# Designing a minibinder for an acyl carrier protein

The target is acyl carrier protein from Diaphorina citri.

Target sequence: ADEAPPGKPTFNEVTQRVLKVVKAYDKVTADKLTTESHFINDLGLDSLDHVEVIMAMEDEFGFEIPDRDAEKLLHVKDVIRYIADREDVYE

Starting binder sequence: PPESPAERRERERQMLIGKVGRVRRFLESVFFPPDGSGELIAPALRREAARLMADFDDLRAALERREISVDEGQREFQAGIQRAKRLLARLQ

Predicted structure:
């Protein structure tokens, strides 16, 4: 089991929270969702949907993701890695 | 110490301001890209996009000046998102 310093999420917690946020987006079908999923190609999101998902991630984790970083977060795992790096969390 | 209710409302206001800005920049990138490629888009759609962008600018200003509550701002932002979705659907 992962252990984290007080006040810091574990990598698994980051993963589950990211999946929760993506799952909550009304266009996303939960049975198609994996950490490998591409937001556009696999989940059928358009470019505004992607922006909305990124904004939902900002709400969940409490920090802003600059446009230049956000445009590179095309798979669910990219978001997980980005957030884990920002939280100084490792697998 | 834990974040106070006032600190939470201020953080939520700042986050909402950021979101409005992001969608506004997104619309600009689609309808008014600096390279001029947006001139291929129907002028009526570009005018509607410009109006929506201006409404988002007004919303951001109202939030910054605390002329509206965060809750009211969130509702206006969501209405603006729906306008953006309808506009993008017509682009395709």
């Amino acid at each position: 089991a992962d252990e984290a310093p007080p006040g810091k999420p574990t990598f698994n917690e980051v993963t589950q929270r990211v999946l929760k946020v993506v799952k909550a987006y009304d266009k996303v079908t939960a049975d198609k969702l994996t950490t490998e999923s591409h937001f556009i190609n696999d989940l059928g999101l358009d470019s505004l949907d992607h922006v909305e998902v990124i904004m939902a991630m900002e709400d969940e984790f409490g920090f802003e993701i600059p446009d230049r970083d956000a445009e590179k977060l095309l798979h669910v795992k990219d978001v997980i890695r980005y957030i884990a790096d920002r939280e100084d969390v490792y697998e | 110490p834990p974040e106070s209710p006032a600190e939470r409302r201020e953080r939520e206001r700042q986050m909402l301001i950021g979101k409005v800005g992001r969608v506004r920049r997104f619309l600009e990138s689609v309808f008014f890209p600096p390279d001029g490629s947006g001139e291929l888009i129907a002028p009526a759609l570009r005018r509607e996009a410009a109006r929506l962008m201006a409404d988002f600018d007004d919303l951001r200003a109202a939030l910054e000046r605390r002329e509206i509550s965060v809750d009211e701002g969130q509702r206006e932002f969501q209405a603006g998102i729906q306008r953006a979705k309808r506009l993008l659907a017509r682009l395709q």

Every structure and outcome here is a computed prediction, not a laboratory measurement.

## The nonpolar patch around target M55

Problem: Binder F26, on helix 1, rests against target S47, L48 and V51, while binder F77, on helix 3, meets target M55. Is F26L/F77A predicted to bind more or less avidly than the starting design?

Solution: Far less avidly, with no reliable bound arrangement. Smaller side chains may leave the nonpolar patch poorly covered, though neither mutation is tested alone. The starting design stays.

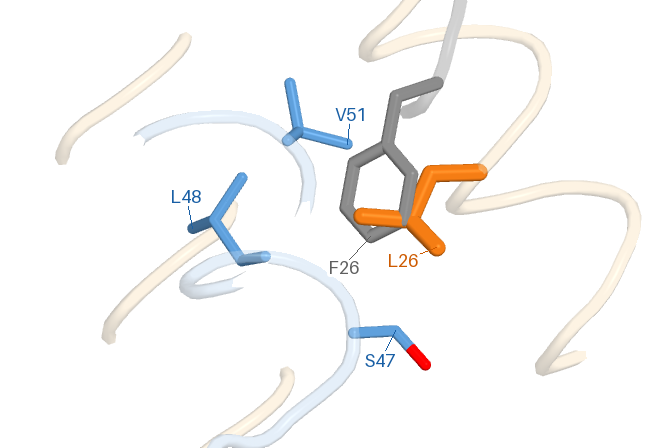
F26L beside target S47, L48 and V51, with the old side chain gray, the new one orange and target residues blue. The close-ups each come from a single predicted structure, whose polar contacts are dashed; the description keeps to bonds found in a majority of the models.

Problem: Binder V23 and F77 both lie against target M55. If V23T/F77Y were made, would binding suffer?

Solution: Yes, predicted binding suffers greatly. T23 only grazes target L48 and M55, and Y77 target E52 and M55. Binder I81 gains target E52, but binder K85 nears the similarly charged target K27. The added hydroxyls plausibly suit methionine poorly.

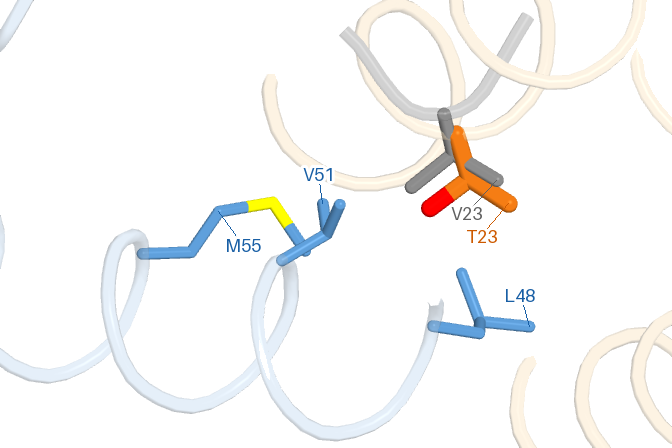
V23T with target L48, V51 and M55.

Problem: Binder G18 just brushes target E64, and binder V23 contacts target M55. Should we worry about binding with G18I/V23T?

Solution: Yes, it is predicted to worsen sharply. I18 settles against target E64, while T23 only skims target L48 and M55. The recurrence of V23T casts suspicion on its polar hydroxyl, without clearing G18I.

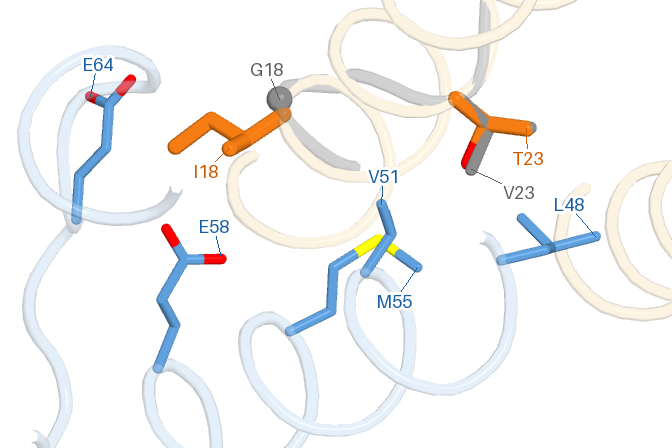
V23T and G18I with target L48, M55 and E64.

Problem: Binder K19 forms a salt bridge with target D59 and, like V23, touches target M55. Does K19N/V23H raise or lower predicted affinity?

Solution: It lowers it greatly, and no dependable complex emerges. Losing the charge pair or crowding the methionine with histidine could be responsible.

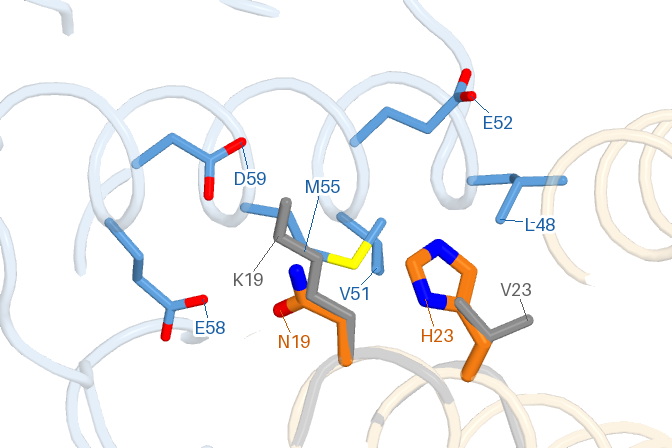
K19N/V23H overlaid on the earlier pose, near target M55 and D59.

## Helix 3 and target E52

Problem: Binder A84 grazes target L48, while binder K85 lies along L48 and pairs with target E52. Would A84S/K85Y weaken binding?

Solution: No, predicted binding improves, and both mutations carry forward. S84 still grazes target L48. Y85 hydrogen bonds to target Y25, D49 and E52 and lies against L48, D49 and E52. A ring tipped with a hydroxyl seems suited to this mixed nonpolar and acidic surface, although A84S may contribute.

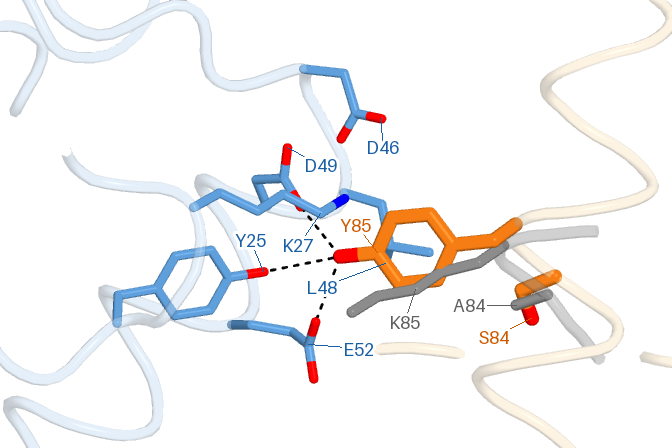
K85Y and A84S with target Y25, L48, D49 and E52.

## Helix 1 and the acidic rim

Problem: Binder R22 lies across target V51 and M55, forms salt bridges with E58 and D67, and hydrogen bonds to the I65 backbone. Binder V23 meets target M55, and binder I81 brushes target L48 and E52. Is R22W/V23M/I81N cause for concern?

Solution: Yes, modelled binding falls far below the best design so far, with no trustworthy placement. Tryptophan cannot replace arginine's salt bridges, a likely cost, though the other mutations may also hurt.

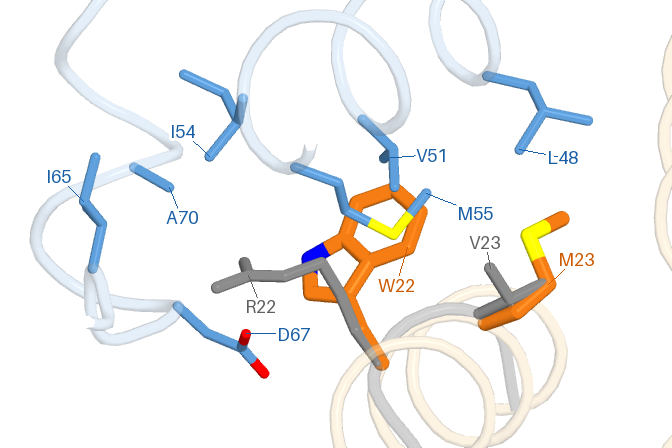
R22W and V23M overlaid on the earlier pose, near target V51, M55 and D67.

Problem: Binder R22 links target E58 and D67, and binder F77 covers target M55. Should R22F/F77W bind more or less tightly than the best design so far?

Solution: Far less tightly, by prediction, and its position is uncertain. Aromatic bulk probably cannot make up for the lost charge, and W77 may also fit badly.

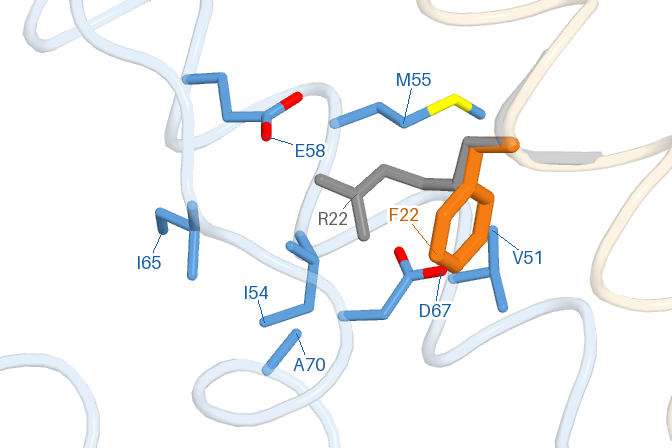
R22F overlaid on the earlier pose, near target M55, E58 and D67.

Problem: Binder M15 now rests on target D59, and binder R25 pairs with target D67. If M15Y/R25N were made, would binding suffer?

Solution: Yes, a large loss is predicted, without a credible bound structure. Short, neutral asparagine cannot keep the salt bridge, and tyrosine may adapt less readily than flexible methionine.

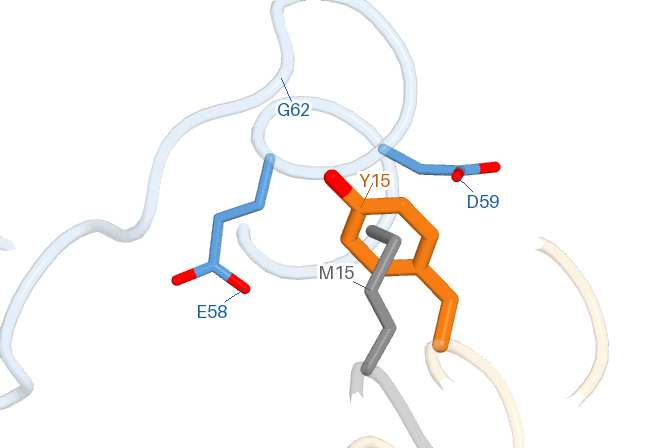
M15Y with target E58, D59 and G62.

Problem: Binder K19 touches target M55 and pairs with D59, whereas binder F56 and E76 make no lasting target contact. Should K19H/F56L/E76R worry us?

Solution: No, it is predicted to enhance binding, and all three mutations are kept. H19 retains target M55 and hydrogen bonds to E58, while binder M15 gains target G62, F63 and E64. Binder L56 and R76 still lack steady target contacts. Histidine may let helix 1 settle against the loop, and E76R may complement the target's negative charge, but their shares are unresolved.

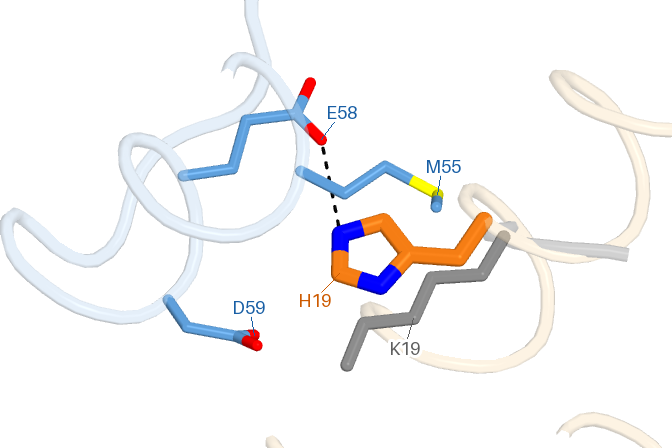
K19H with target M55, E58 and D59.

## Across helices 1 and 3

Problem: Binder F77 contacts target M55, and binder Y85 engages target Y25, L48, D49 and E52. Is F77L/Y85H expected to bind more or less avidly?

Solution: About equally, so the best design so far stays. L77 loses steady target contact, H85 keeps target L48 and a hydrogen bond to E52, and binder I81 gains target E52. Apparently neither the F77 ring nor tyrosine's full network is essential here.

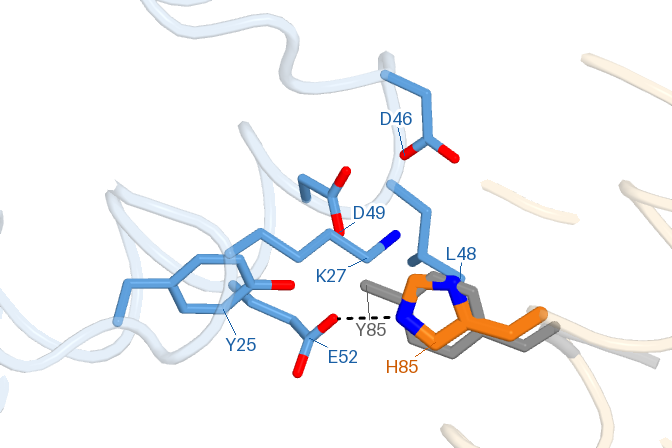
Y85H with target Y25, L48, D49 and E52.

Problem: Binder R22 pairs with target E58 and D67, and binder L88 leans on target L48. Would R22Y/L88Y impair binding?

Solution: Yes, severely in the prediction, which finds no convincing complex. Tyrosine offers the acids a hydroxyl but no positive charge, which may be insufficient. Bulk at binder position 88 could add to the loss.

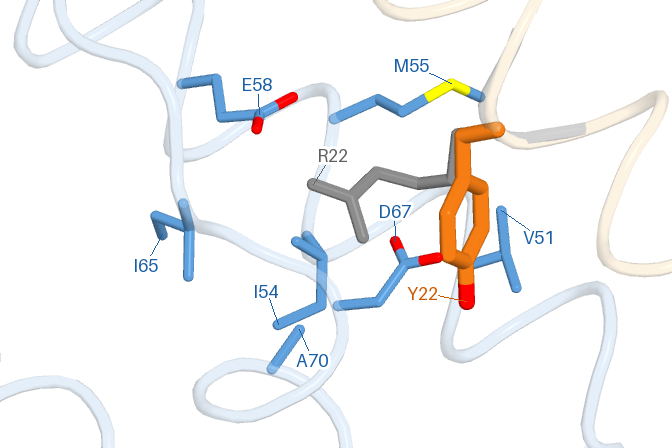
R22Y overlaid on the earlier pose, near target E58, I65 and D67.

Problem: Binder M15 lies along target E58 and G62 through E64, binder R22 bridges target E58 and D67, and binder Y85 bonds to target Y25, D49 and E52. Is M15Y/R22Y/Y85R a risk to binding?

Solution: Yes, computed binding is far worse, and new contacts cannot be assigned reliably. Arginine at 85 presumably cannot replace the one lost at 22, which faces different acids, but no mutation is isolated.

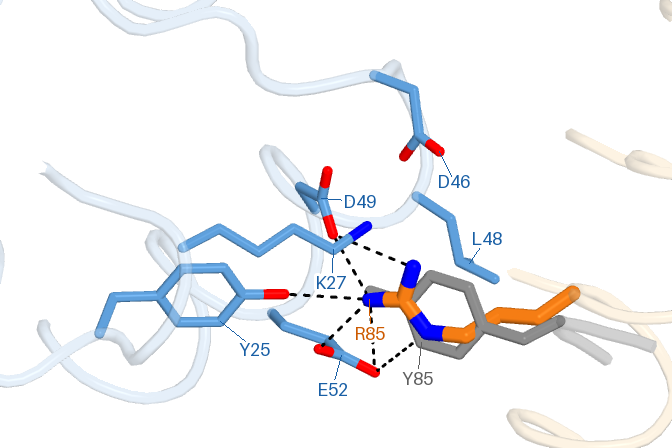
Y85R with target Y25, K27, D49 and E52.

Problem: Binder V23 touches target M55, binder R25 pairs with target D67, and binder Y85 sits against target L48, D49 and E52. Does V23L/R25N/Y85Q strengthen or weaken predicted binding?

Solution: It weakens it. L23 only brushes target L48, and N25 has no steady partner. Q85 keeps target L48 and a hydrogen bond to E52, which binder I81 now also contacts. Since Q85 mirrors the tolerated H85, the losses at 23 and 25 seem likelier causes.

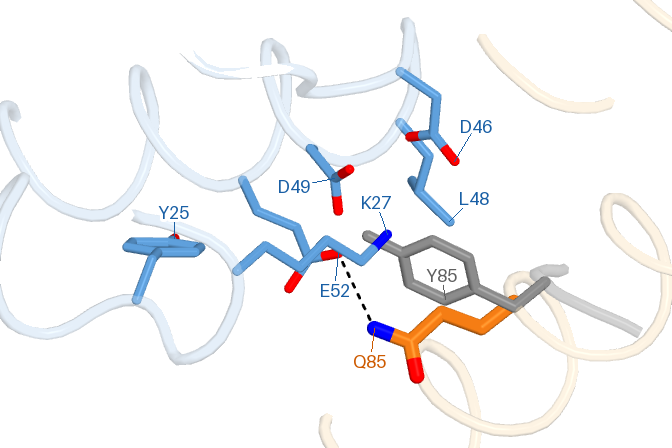
Y85Q with target L48, D49 and E52.

Problem: Binder R22 and R25 both pair with target D67, and binder S84 skims target L48. If R22L/R25K/S84K were made, would binding suffer?

Solution: Yes, predicted binding drops steeply, leaving no dependable arrangement. K25 preserves its charge, but L22 offers only nonpolar contact, so arginine's polar tip may be missed. S84K could also contribute.

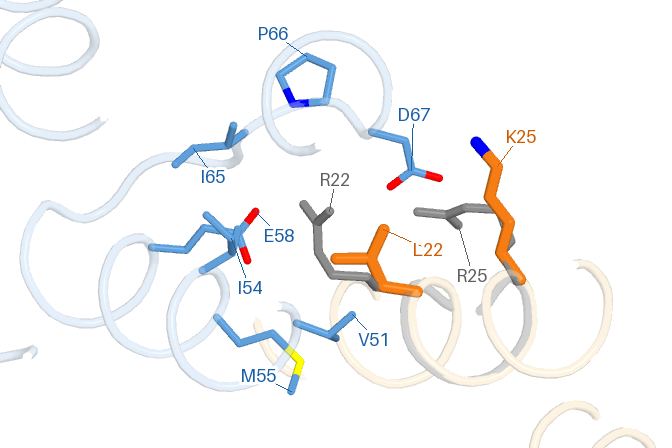
R22L and R25K overlaid on the earlier pose, near target E58, I65 and D67.

Problem: Binder R22 crosses target V51 and M55 beside its acidic partners, while binder I81 grazes target L48, E52 and M55. Is R22I/I81V expected to bind more or less tightly?

Solution: Much less tightly, with no reliable placement. I81V trims a marginal contact, so the loss of arginine's reach and charge is the more plausible, though unproven, cause.

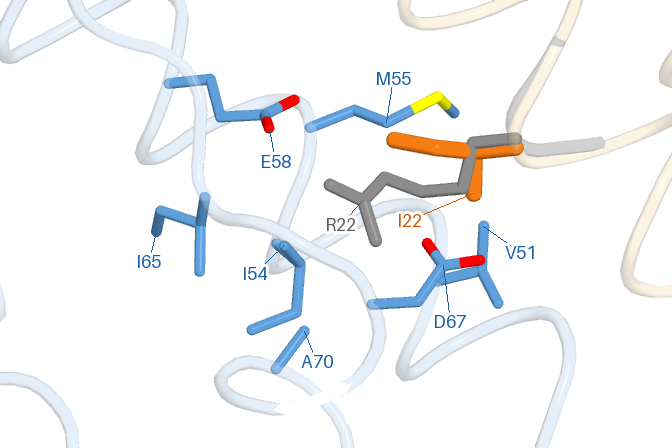
R22I overlaid on the earlier pose, near target V51, M55, E58 and D67.

Problem: Binder F26 covers target S47, L48 and V51, and binder Y85 engages target Y25, L48, D49 and E52. Should we be concerned about F26E/Y85K?

Solution: Yes, binding is predicted to be far weaker. E26 hydrogen bonds to target S47 and touches S47 and V51, K85 keeps only a salt bridge to target E52, and binder R22 loses target M55. Both mutated positions give up target L48, suggesting that new polar bonds do not repay lost nonpolar cover.

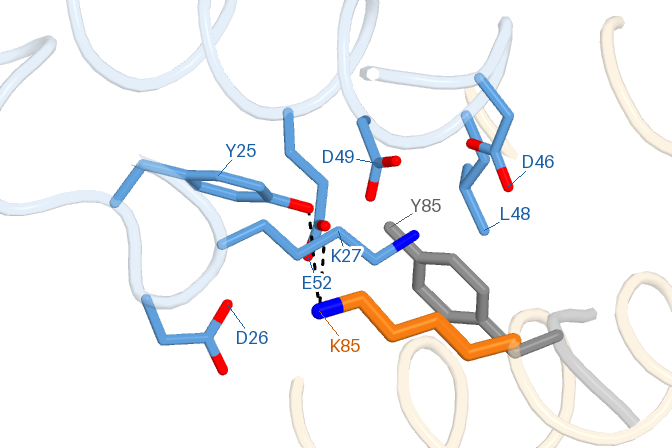
Y85K with target K27, L48, D49 and E52.

## Target E58 and the neighbouring loop

Problem: Binder M15 lines target E58, G62, F63 and E64, while binder R22 pairs with target E58 and D67. Would M15P/R22D harm binding?

Solution: Yes, the predicted loss is large, and no credible complex forms. Aspartate probably repels the target's acids, and proline may distort helix 1.

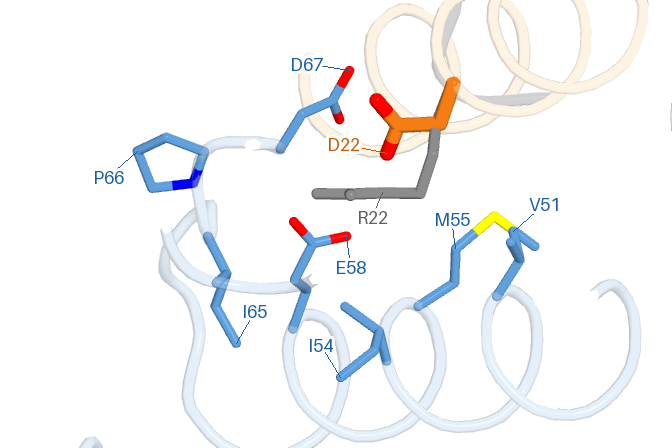
R22D overlaid on the earlier pose, near target E58 and D67.

Problem: Binder M15 rests on the target loop at G62 through E64, and binder H19 touches target M55 and hydrogen bonds to E58. Is M15Q/H19F predicted to bind more or less avidly?

Solution: Far less avidly, and its placement is unresolved. Phenylalanine cannot make histidine's hydrogen bond, and polar glutamine may fit the loop less well. Either could explain the loss.

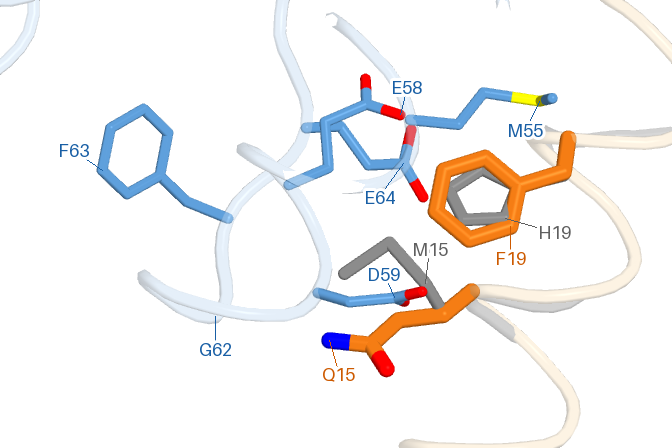
M15Q/H19F overlaid on the earlier pose, near target M55, E58 and F63.

## Helix 2 and the site at target E52

Problem: Binder L56, on helix 2, has no lasting target contact, while binder Y85 bonds to target Y25, D49 and E52. If L56F/Y85H were made, would binding suffer?

Solution: No, predicted binding holds about steady, and the mutations are not adopted. F56 likewise lacks steady target contact, and H85 keeps target L48 and a hydrogen bond to E52. Binder I81 gains target E52, while binder M15 loses target F63. Histidine again seems adequate, and leucine at 56 appears dispensable.

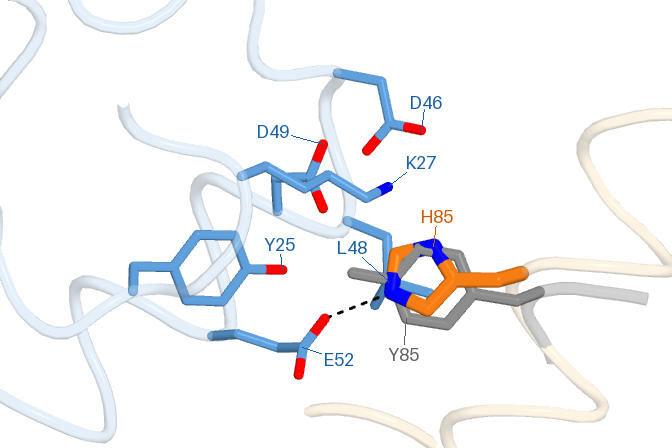
Y85H beside target Y25, L48, D49 and E52.

## The whole interface

The overall best design carries K19H/F56L/E76R/A84S/K85Y. Its interface is confidently modelled, and it is predicted to bind far better than the start.

Final binder sequence: PPESPAERRERERQMLIGHVGRVRRFLESVFFPPDGSGELIAPALRREAARLMADLDDLRAALERREISVDEGQRRFQAGIQRSYRLLARLQ

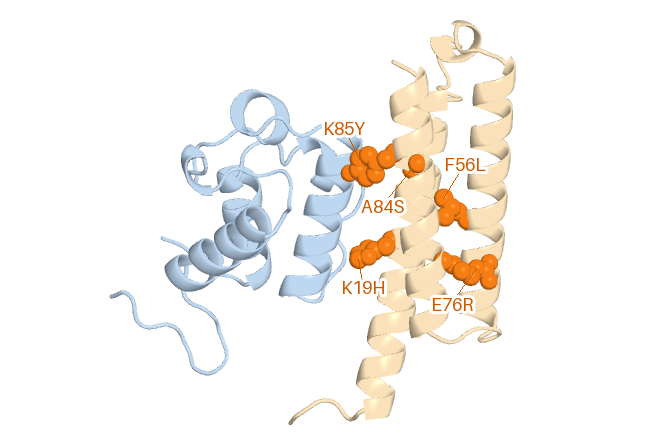
The final complex, with the target pale blue, the binder pale orange and side chains that differ from the start as orange spheres.

The predictions favor nonpolar cover over target L48, V51 and M55, bordered by positive charges and hydrogen bond donors for the surrounding acids. Because mutations come in groups, each preference is an inference.

On binder helix 1, they favor arginine at 22, whose stem covers nonpolar surface while its tip reaches target E58, D67 and the I65 backbone. Every variant replacing it fares far worse. They also favor methionine at 15 along the target loop, histidine at 19 beside target M55 and E58, small nonpolar valine at 23, arginine at 25 for target D67, and phenylalanine at 26.

On binder helix 3, they favor a hydrogen-bonding ring at 85, either tyrosine or histidine, with leucine at 88 against target L48. Position 77 accepts phenylalanine or, alongside H85, leucine.

The predictions argue against neutral or acidic residues at binder position 22, polar or charged ones at 23 and 26, and giving up methionine at 15 or the positive charge at 25.